Side-chain variants of a nanobody designed against a Paenibacillus nucleotidyltransferase family protein

The target is a nucleotidyltransferase family protein from Paenibacillus, possibly a single domain of it. The site consists mainly of its N-terminal helix and a neighbouring strand.

Target sequence: MASQDGELQLRLIHTLSQSPILNALFTAAQSLEPLPYYIGAGCLVQTVWNELTGRPLNYGISDIDIIYFNDNDLSYAAENKVVERAKTLFSHLPFPVDIKNQARVHLWYQDKFGIELRPYSSLEDAINSWPTTATCLGARLNSDHRWQIYAPYGLEDLFGLIVRPNKALIDEGIYYSKTHKWSRKWPELHIASW

Starting nanobody (VHH) sequence: QVQLQESGGGLVQPGSSLRLSCAASGFSFSDHAMHWVRQAPGKGPEWVSSISADGSKSNYATSVKGRFSISRDNPSKTLYLQMNSLRPEDSAVYYCAALDRKRRGYLVTLWLYRGQGTQVTVSS

Folding the sequences together gives this model.
Amino acid sequence: MASQDGELQLRLIHTLSQSPILNALFTAAQSLEPLPYYIGAGCLVQTVWNELTGRPLNYGISDIDIIYFNDNDLSYAAENKVVERAKTLFSHLPFPVDIKNQARVHLWYQDKFGIELRPYSSLEDAINSWPTTATCLGARLNSDHRWQIYAPYGLEDLFGLIVRPNKALIDEGIYYSKTHKWSRKWPELHIASW
Amino acid sequence: QVQLQESGGGLVQPGSSLRLSCAASGFSFSDHAMHWVRQAPGKGPEWVSSISADGSKSNYATSVKGRFSISRDNPSKTLYLQMNSLRPEDSAVYYCAALDRKRRGYLVTLWLYRGQGTQVTVSS
Repeated sequence: MASQDGELQLRLIHTLSQSPILNALFTAAQSLEPLPYYIGAGCLVQTVWNELTGRPLNYGISDIDIIYFNDNDLSYAAENKVVERAKTLFSHLPFPVDIKNQARVHLWYQDKFGIELRPYSSLEDAINSWPTTATCLGARLNSDHRWQIYAPYGLEDLFGLIVRPNKALIDEGIYYSKTHKWSRKWPELHIASW
Repeated sequence: QVQLQESGGGLVQPGSSLRLSCAASGFSFSDHAMHWVRQAPGKGPEWVSSISADGSKSNYATSVKGRFSISRDNPSKTLYLQMNSLRPEDSAVYYCAALDRKRRGYLVTLWLYRGQGTQVTVSS
């Protein structure tokens, strides 16, 4: 089982490396160092689904999410400076890039989603709570050419086209709203019941 | 200390064959899957082929499947790439690579060790 995990991380890297847009994204994001960050699951997962289903690698991708962690200054103004920097850094990409400080999420999450959230302690803590096991995924390519992949539920569901709920921070309605939208674009997905 | 030395590249015409070799030392070769990666000027690295540690499983990029064959000889710590029916788009520096992996909980960090590469140029 452990050797199979290593095989799927390599498959992920090979799949992502075939996308010129993702290559540009991973390279540009290196300028965020030494700030802790990950490229968020959306574009990564959708690129894998596209390869597995024989579609263009950028099919159905509309935006890019980046998460970073800085608990030294939780102000909106500090986050907005990072947002403004990101606009310059990613100006050459054909998709909007959304960048958010995960140390701040608890300050606005309840107002937006009606669910109380304790402060995250790390990027990994945030990723653990994302809506599905396949989308609990973050990756980065460091400037020293090391890949870092965080996947608390493994990669088997992703490469198996299985969407399975992670009930930490979402409810049944949110789960089916997201999965219905995805199923229209990728009808091959197997959506596990809530 | 990991050392990988590629050889066997050259300038050839389209349709030619070449056999690349990679001499490995400084790690347990027989415990590691091995890879070929290529990089053309102005392009990012492109994965070409992989072979499992015991040599029983091989995978290929779509662009080379049916034309290239990866193999290994564990006693001599040597990796091979047989390249047949070469095309101009196969022109690149070819690297053999060993992948090292460290896990900390659910975080996987991957290192790719590679040599200096061997140039393959396919032109008419």

All structures and effects on binding are computed, so they are plausible estimates rather than measurements. Numbering is sequential along each chain, not by an antibody scheme, and residues belong to the nanobody unless assigned to the target. Each candidate makes one swap in the parent, the best design so far.

1. Methionine goes in place of Tyr106, a CDR3 residue that rests on target Tyr150 and Pro152 and shares a backbone hydrogen bond with target Ala151. The swap is expected to hurt. No reliable pose emerges, perhaps because a flexible chain substitutes poorly for a flat side chain against two rings.

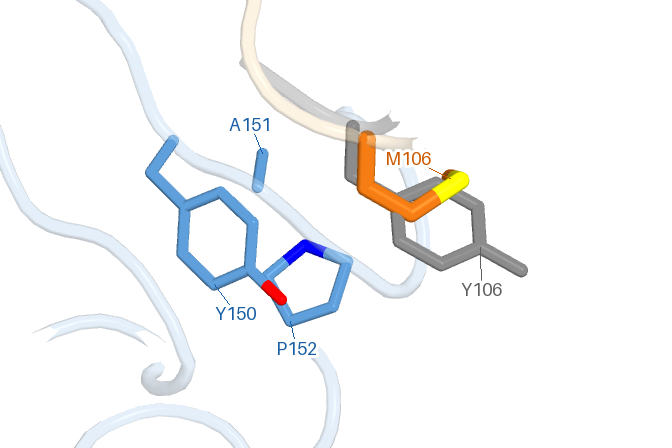
Methionine (orange) in place of Tyr106 (gray), with target Tyr150, Ala151 and Pro152 (blue). The close-ups each come from a single predicted structure, whose polar contacts are dashed; some don't hold up in repeat predictions, and the text doesn't count them.

2. This candidate has asparagine in place of Arg103, in CDR3, which only grazes target Asp5 and Gln9. It comes out far behind in the prediction. Its placement on the target is uncertain. Attraction to target Asp5 may be lost, but such light contacts hardly explain so large an effect.

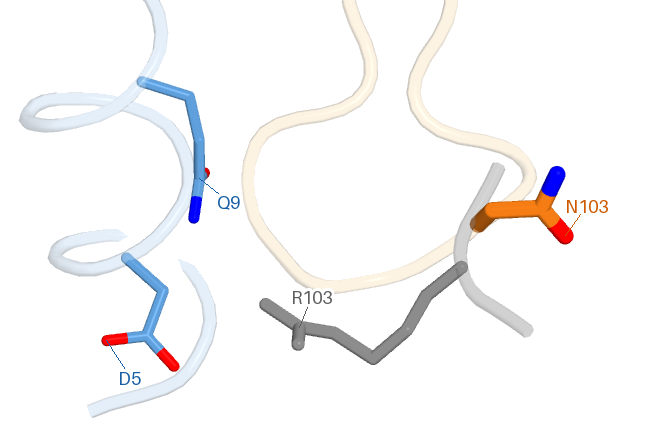
Asparagine in place of Arg103, overlaid on the parent's pose, with target Asp5 and Gln9.

3. Lysine stands in place of Trp111, which lies against target Arg146 from CDR3. The swap is expected to help greatly, and this candidate becomes the parent. Lysine keeps that contact, Asp100 gains a salt bridge to the same arginine, and framework Val37 and Pro45 meet target His14, although Thr109 loses its hydrogen bond to target Gln148. Removing the bulky ring may let the nanobody settle more closely.

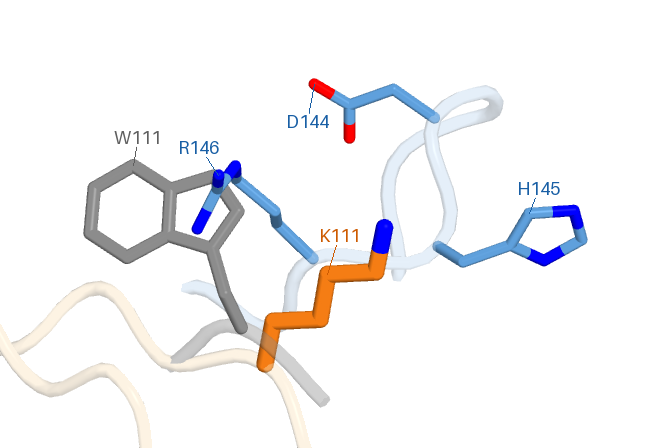
Lysine in place of Trp111, with target Asp144, His145 and Arg146.

4. Phenylalanine is tried in place of Tyr106, which still contacts target Tyr150, Ala151 and Pro152. The prediction puts it behind the parent. The local contacts survive, while framework contacts shift along the helix, with Pro45 leaving target Ser17 and Gln18. The hydroxyl appears to matter, though no specific contact shows why.

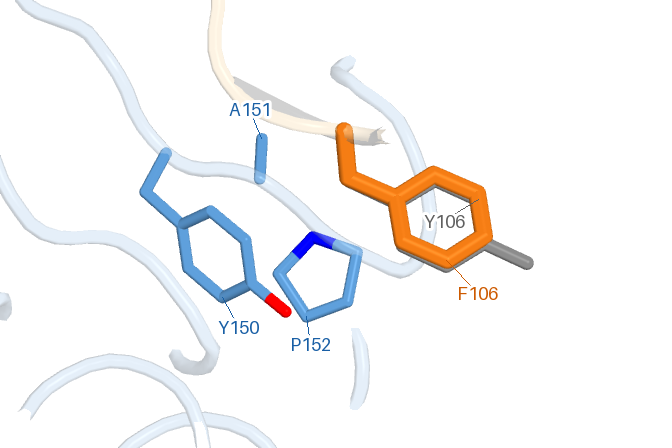
Phenylalanine in place of Tyr106, with target Tyr150, Ala151 and Pro152.

5. In CDR1, histidine goes in place of Ala33, which touches target Asp5. This is expected to hurt. Histidine reaches target Ala2 as well as Asp5, but Arg101 loses its contact with target Gly6. The added contact may come at the cost of CDR3's fit at the start of the helix.

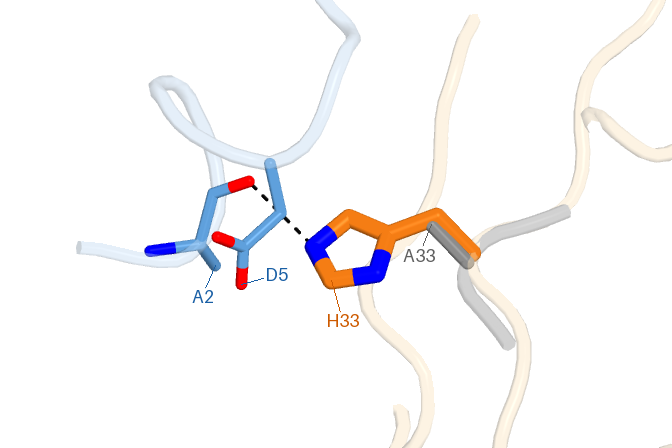
Histidine in place of Ala33, with target Ala2 and Asp5.

6. Glutamine comes in place of Leu110, a CDR3 residue that contacts target Gln9 and Trp147 and pairs with the latter's backbone. The candidate falls far behind in the prediction. It yields no dependable pose, probably because a polar amide is ill suited to the largely hydrophobic space between helix and strand.

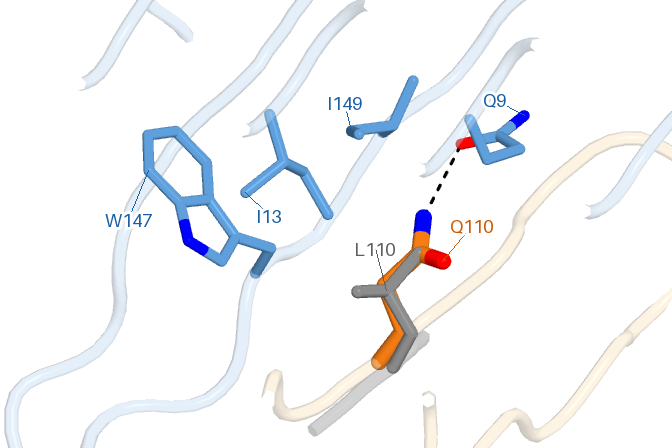
Glutamine in place of Leu110, with target Gln9, Ile13, Trp147 and Ile149.

7. Tyrosine goes in place of Ala33, the neighbour of target Asp5. The prediction is about level, and alanine stays. Tyrosine merely brushes target Glu7, while Thr109 regains its hydrogen bond to target Gln148. A large ring apparently can fit here, so size alone is unlikely to explain the histidine result.

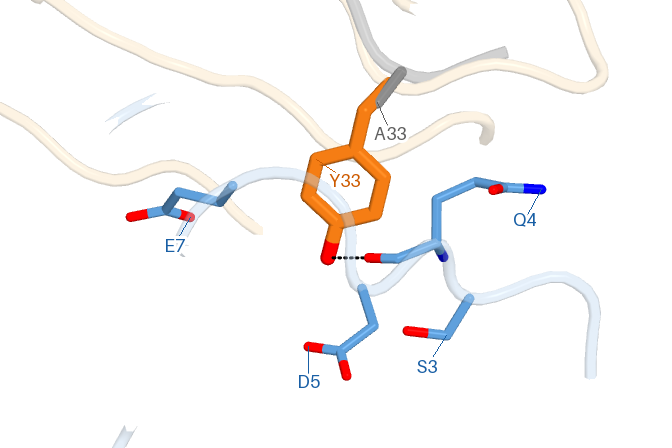
Tyrosine in place of Ala33, with target Ser3, Gln4, Asp5 and Glu7.

8. In CDR2, aspartate stands in place of Ser50, which sits against target Glu7. The swap is expected to hurt badly. Aspartate makes no lasting target contact, and both Ala33 and Pro45 lose contacts with the helix. Repulsion between the two carboxylates is a likely cause.

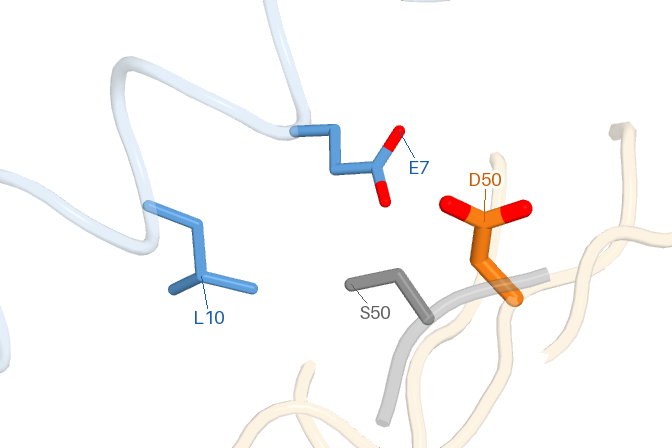
Aspartate in place of Ser50, with target Glu7 and Leu10.

9. This candidate carries tyrosine in place of Arg101, a CDR3 residue lying over target Gly6. It comes out behind in the prediction. Tyrosine still covers the glycine, but Ala33 leaves target Asp5 and framework contacts rearrange around target Gln18. A flexible, positive side chain may better suit the acidic start of the helix.

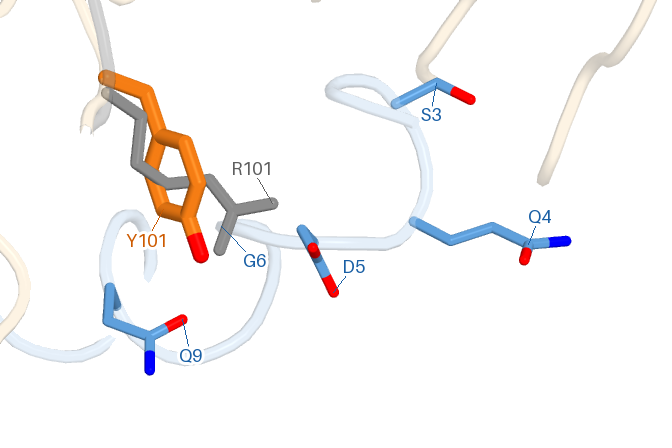
Tyrosine in place of Arg101, with target Ser3, Gln4, Asp5, Gly6 and Gln9.

10. Tryptophan goes in place of His35, the CDR1 residue against target Leu10. Predicted binding suffers. That contact persists, but Ala33 parts from target Asp5, and Pro45 from target Ser17 and Gln18, suggesting that the larger ring nudges the helix out of position.

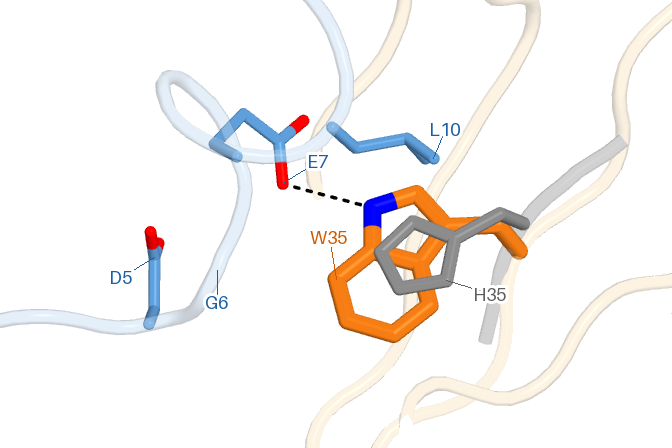
Tryptophan in place of His35, with target Asp5, Gly6, Glu7 and Leu10.

11. Valine is tried in place of Leu110, which touches target Gln9 and Trp147. The candidate comes out ahead in the prediction and becomes the parent. Valine keeps the backbone pairing and rests on target Gln9 and Ile13, while Thr109 recovers its hydrogen bond to target Gln148. Unlike glutamine, valine is nonpolar, and its β-branched shape probably favors the extended backbone needed for strand pairing.

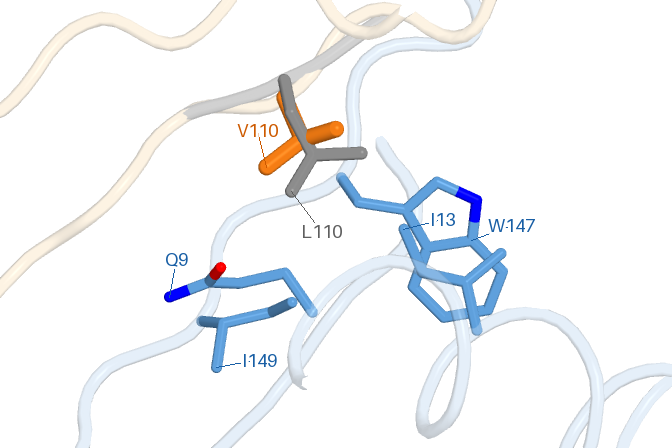
Valine in place of Leu110, with target Gln9, Ile13, Trp147 and Ile149.

12. Isoleucine comes in place of Leu112, a CDR3 residue touching target His14. The swap is expected to help and is carried forward. Isoleucine lies against target Leu10 and Ile13 instead, and Val108 gains contact with target Gln9. Moving the branch point seems to give a closer match to the helix's hydrophobic face.

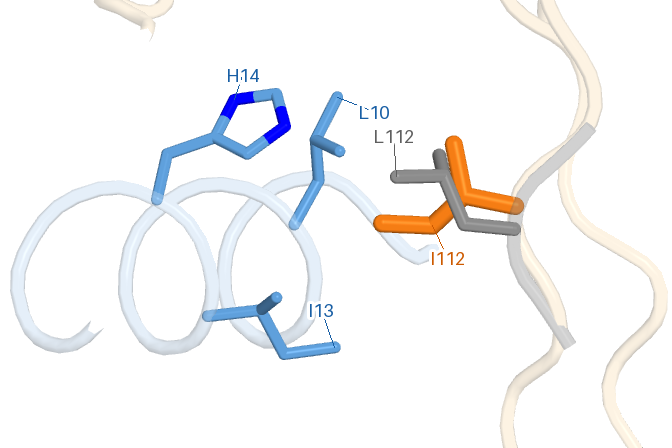
Isoleucine in place of Leu112, with target Leu10, Ile13 and His14.

13. In CDR3, serine goes in place of Thr109, which contacts target Arg146 and hydrogen-bonds to target Gln148. The prediction is essentially unchanged, so threonine remains. Serine hydrogen-bonds to both residues, and Asp100 adds a backbone hydrogen bond with the arginine. The new polar contacts may simply offset the lost packing.

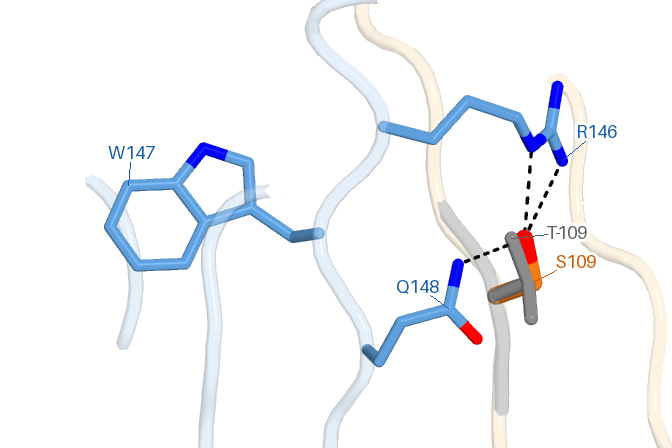
Serine in place of Thr109, with target Arg146, Trp147 and Gln148.

14. Proline stands in place of His35, beside target Leu10. The prediction leaves this candidate far behind. Proline still touches the leucine, and Ala33 and Ala53 gain hydrogen bonds to target Asp5, but Pro45 and Trp47 lose helix contacts. Lacking a backbone NH, proline may distort its own strand and the surface that holds the helix.

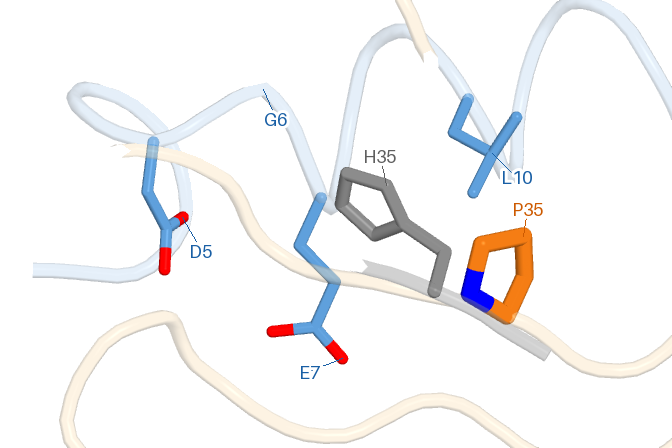
Proline in place of His35, with target Asp5, Gly6, Glu7 and Leu10.

15. Glutamate goes in place of Val110, which meets target Gln9 and Ile13 and pairs with target Trp147. This is expected to hurt severely. The nanobody cannot be placed with confidence. As with glutamine, the likely cost is burying a polar group, here a charged one.

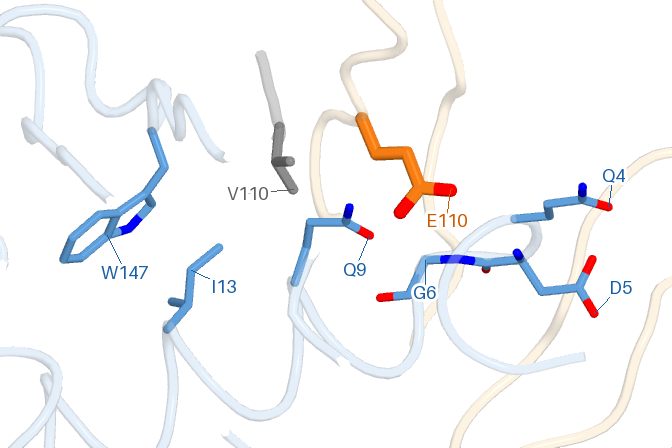
Glutamate in place of Val110, overlaid on the parent's pose, with target residues including Gln9, Ile13 and Trp147.

16. This candidate has glycine in place of Asn59, a CDR2 residue that touches and hydrogen-bonds to target Glu7. It trails the parent in the prediction. Glycine scarcely reaches the glutamate, so the missing hydrogen bond and packing probably account for the loss.

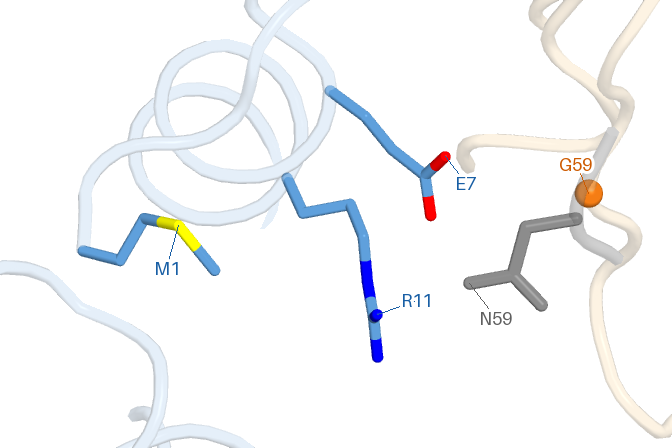
Glycine in place of Asn59, with target Met1, Glu7 and Arg11.

17. Aspartate is tried in place of Lys111, which lies along target Arg146. The two come out about even in the prediction, and lysine is kept. Aspartate adds a salt bridge to the arginine, while Val108 loses contact with target Gln9. Since opposite charges fare alike, the earlier gain here more likely reflects removing tryptophan than adding a positive charge.

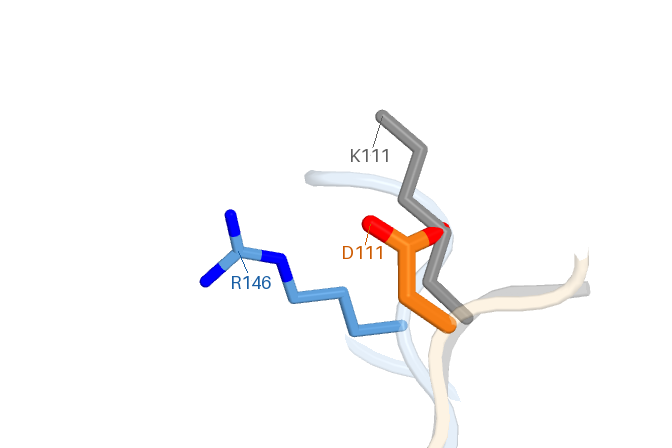
Aspartate in place of Lys111, with target Arg146.

18. Lysine goes in place of Ser50, next to target Glu7. The swap is expected to hurt greatly. Despite its complementary charge, lysine only skims target Asp5 and Glu7, and Pro45 and Trp47 lose helix contacts. With both charges disfavored, limited room or the cost of burying a charge seems a better explanation than repulsion alone.

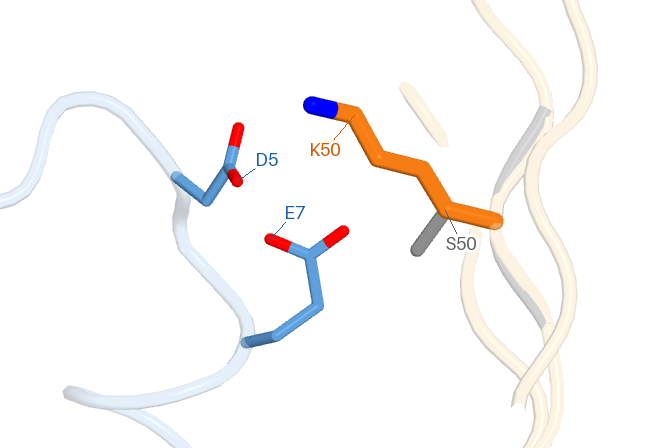
Lysine in place of Ser50, with the parent overlaid on the candidate's pose, beside target Asp5 and Glu7.

The best design is candidate 12, which carries Val110, Lys111 and Ile112. It comes out far ahead of the start in the prediction, and its interface is modelled with confidence.

Final nanobody sequence: QVQLQESGGGLVQPGSSLRLSCAASGFSFSDHAMHWVRQAPGKGPEWVSSISADGSKSNYATSVKGRFSISRDNPSKTLYLQMNSLRPEDSAVYYCAALDRKRRGYLVTVKIYRGQGTQVTVSS

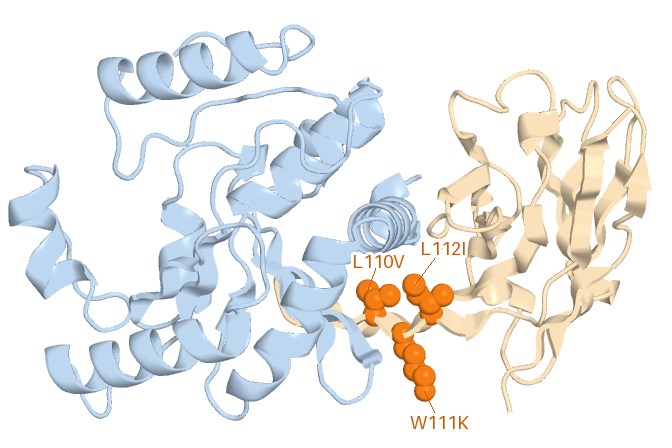
The final complex, with the target pale blue, the nanobody pale orange and the side chains that differ from the start as orange spheres.

Against this target, the predictions favor a CDR3 that pairs with the strand through the backbones of Tyr106, Val108 and Val110. They prefer tyrosine to phenylalanine or methionine at 106, and β-branched hydrophobic residues facing the helix at 110 and 112. Position 111 does better with lysine than tryptophan and accepts aspartate about equally, while 109 takes threonine or serine.

Along the helix, which framework Val37, Pro45 and Trp47 also contact, the predictions favor keeping histidine at 35, a small neutral residue at 50, a hydrogen-bonding side chain at 59, and arginine at 101 and 103. Enlarging Ala33 brings no predicted gain. The swaps they most disfavor are a polar or charged residue at 110, either charge at 50, proline at 35 and asparagine at 103.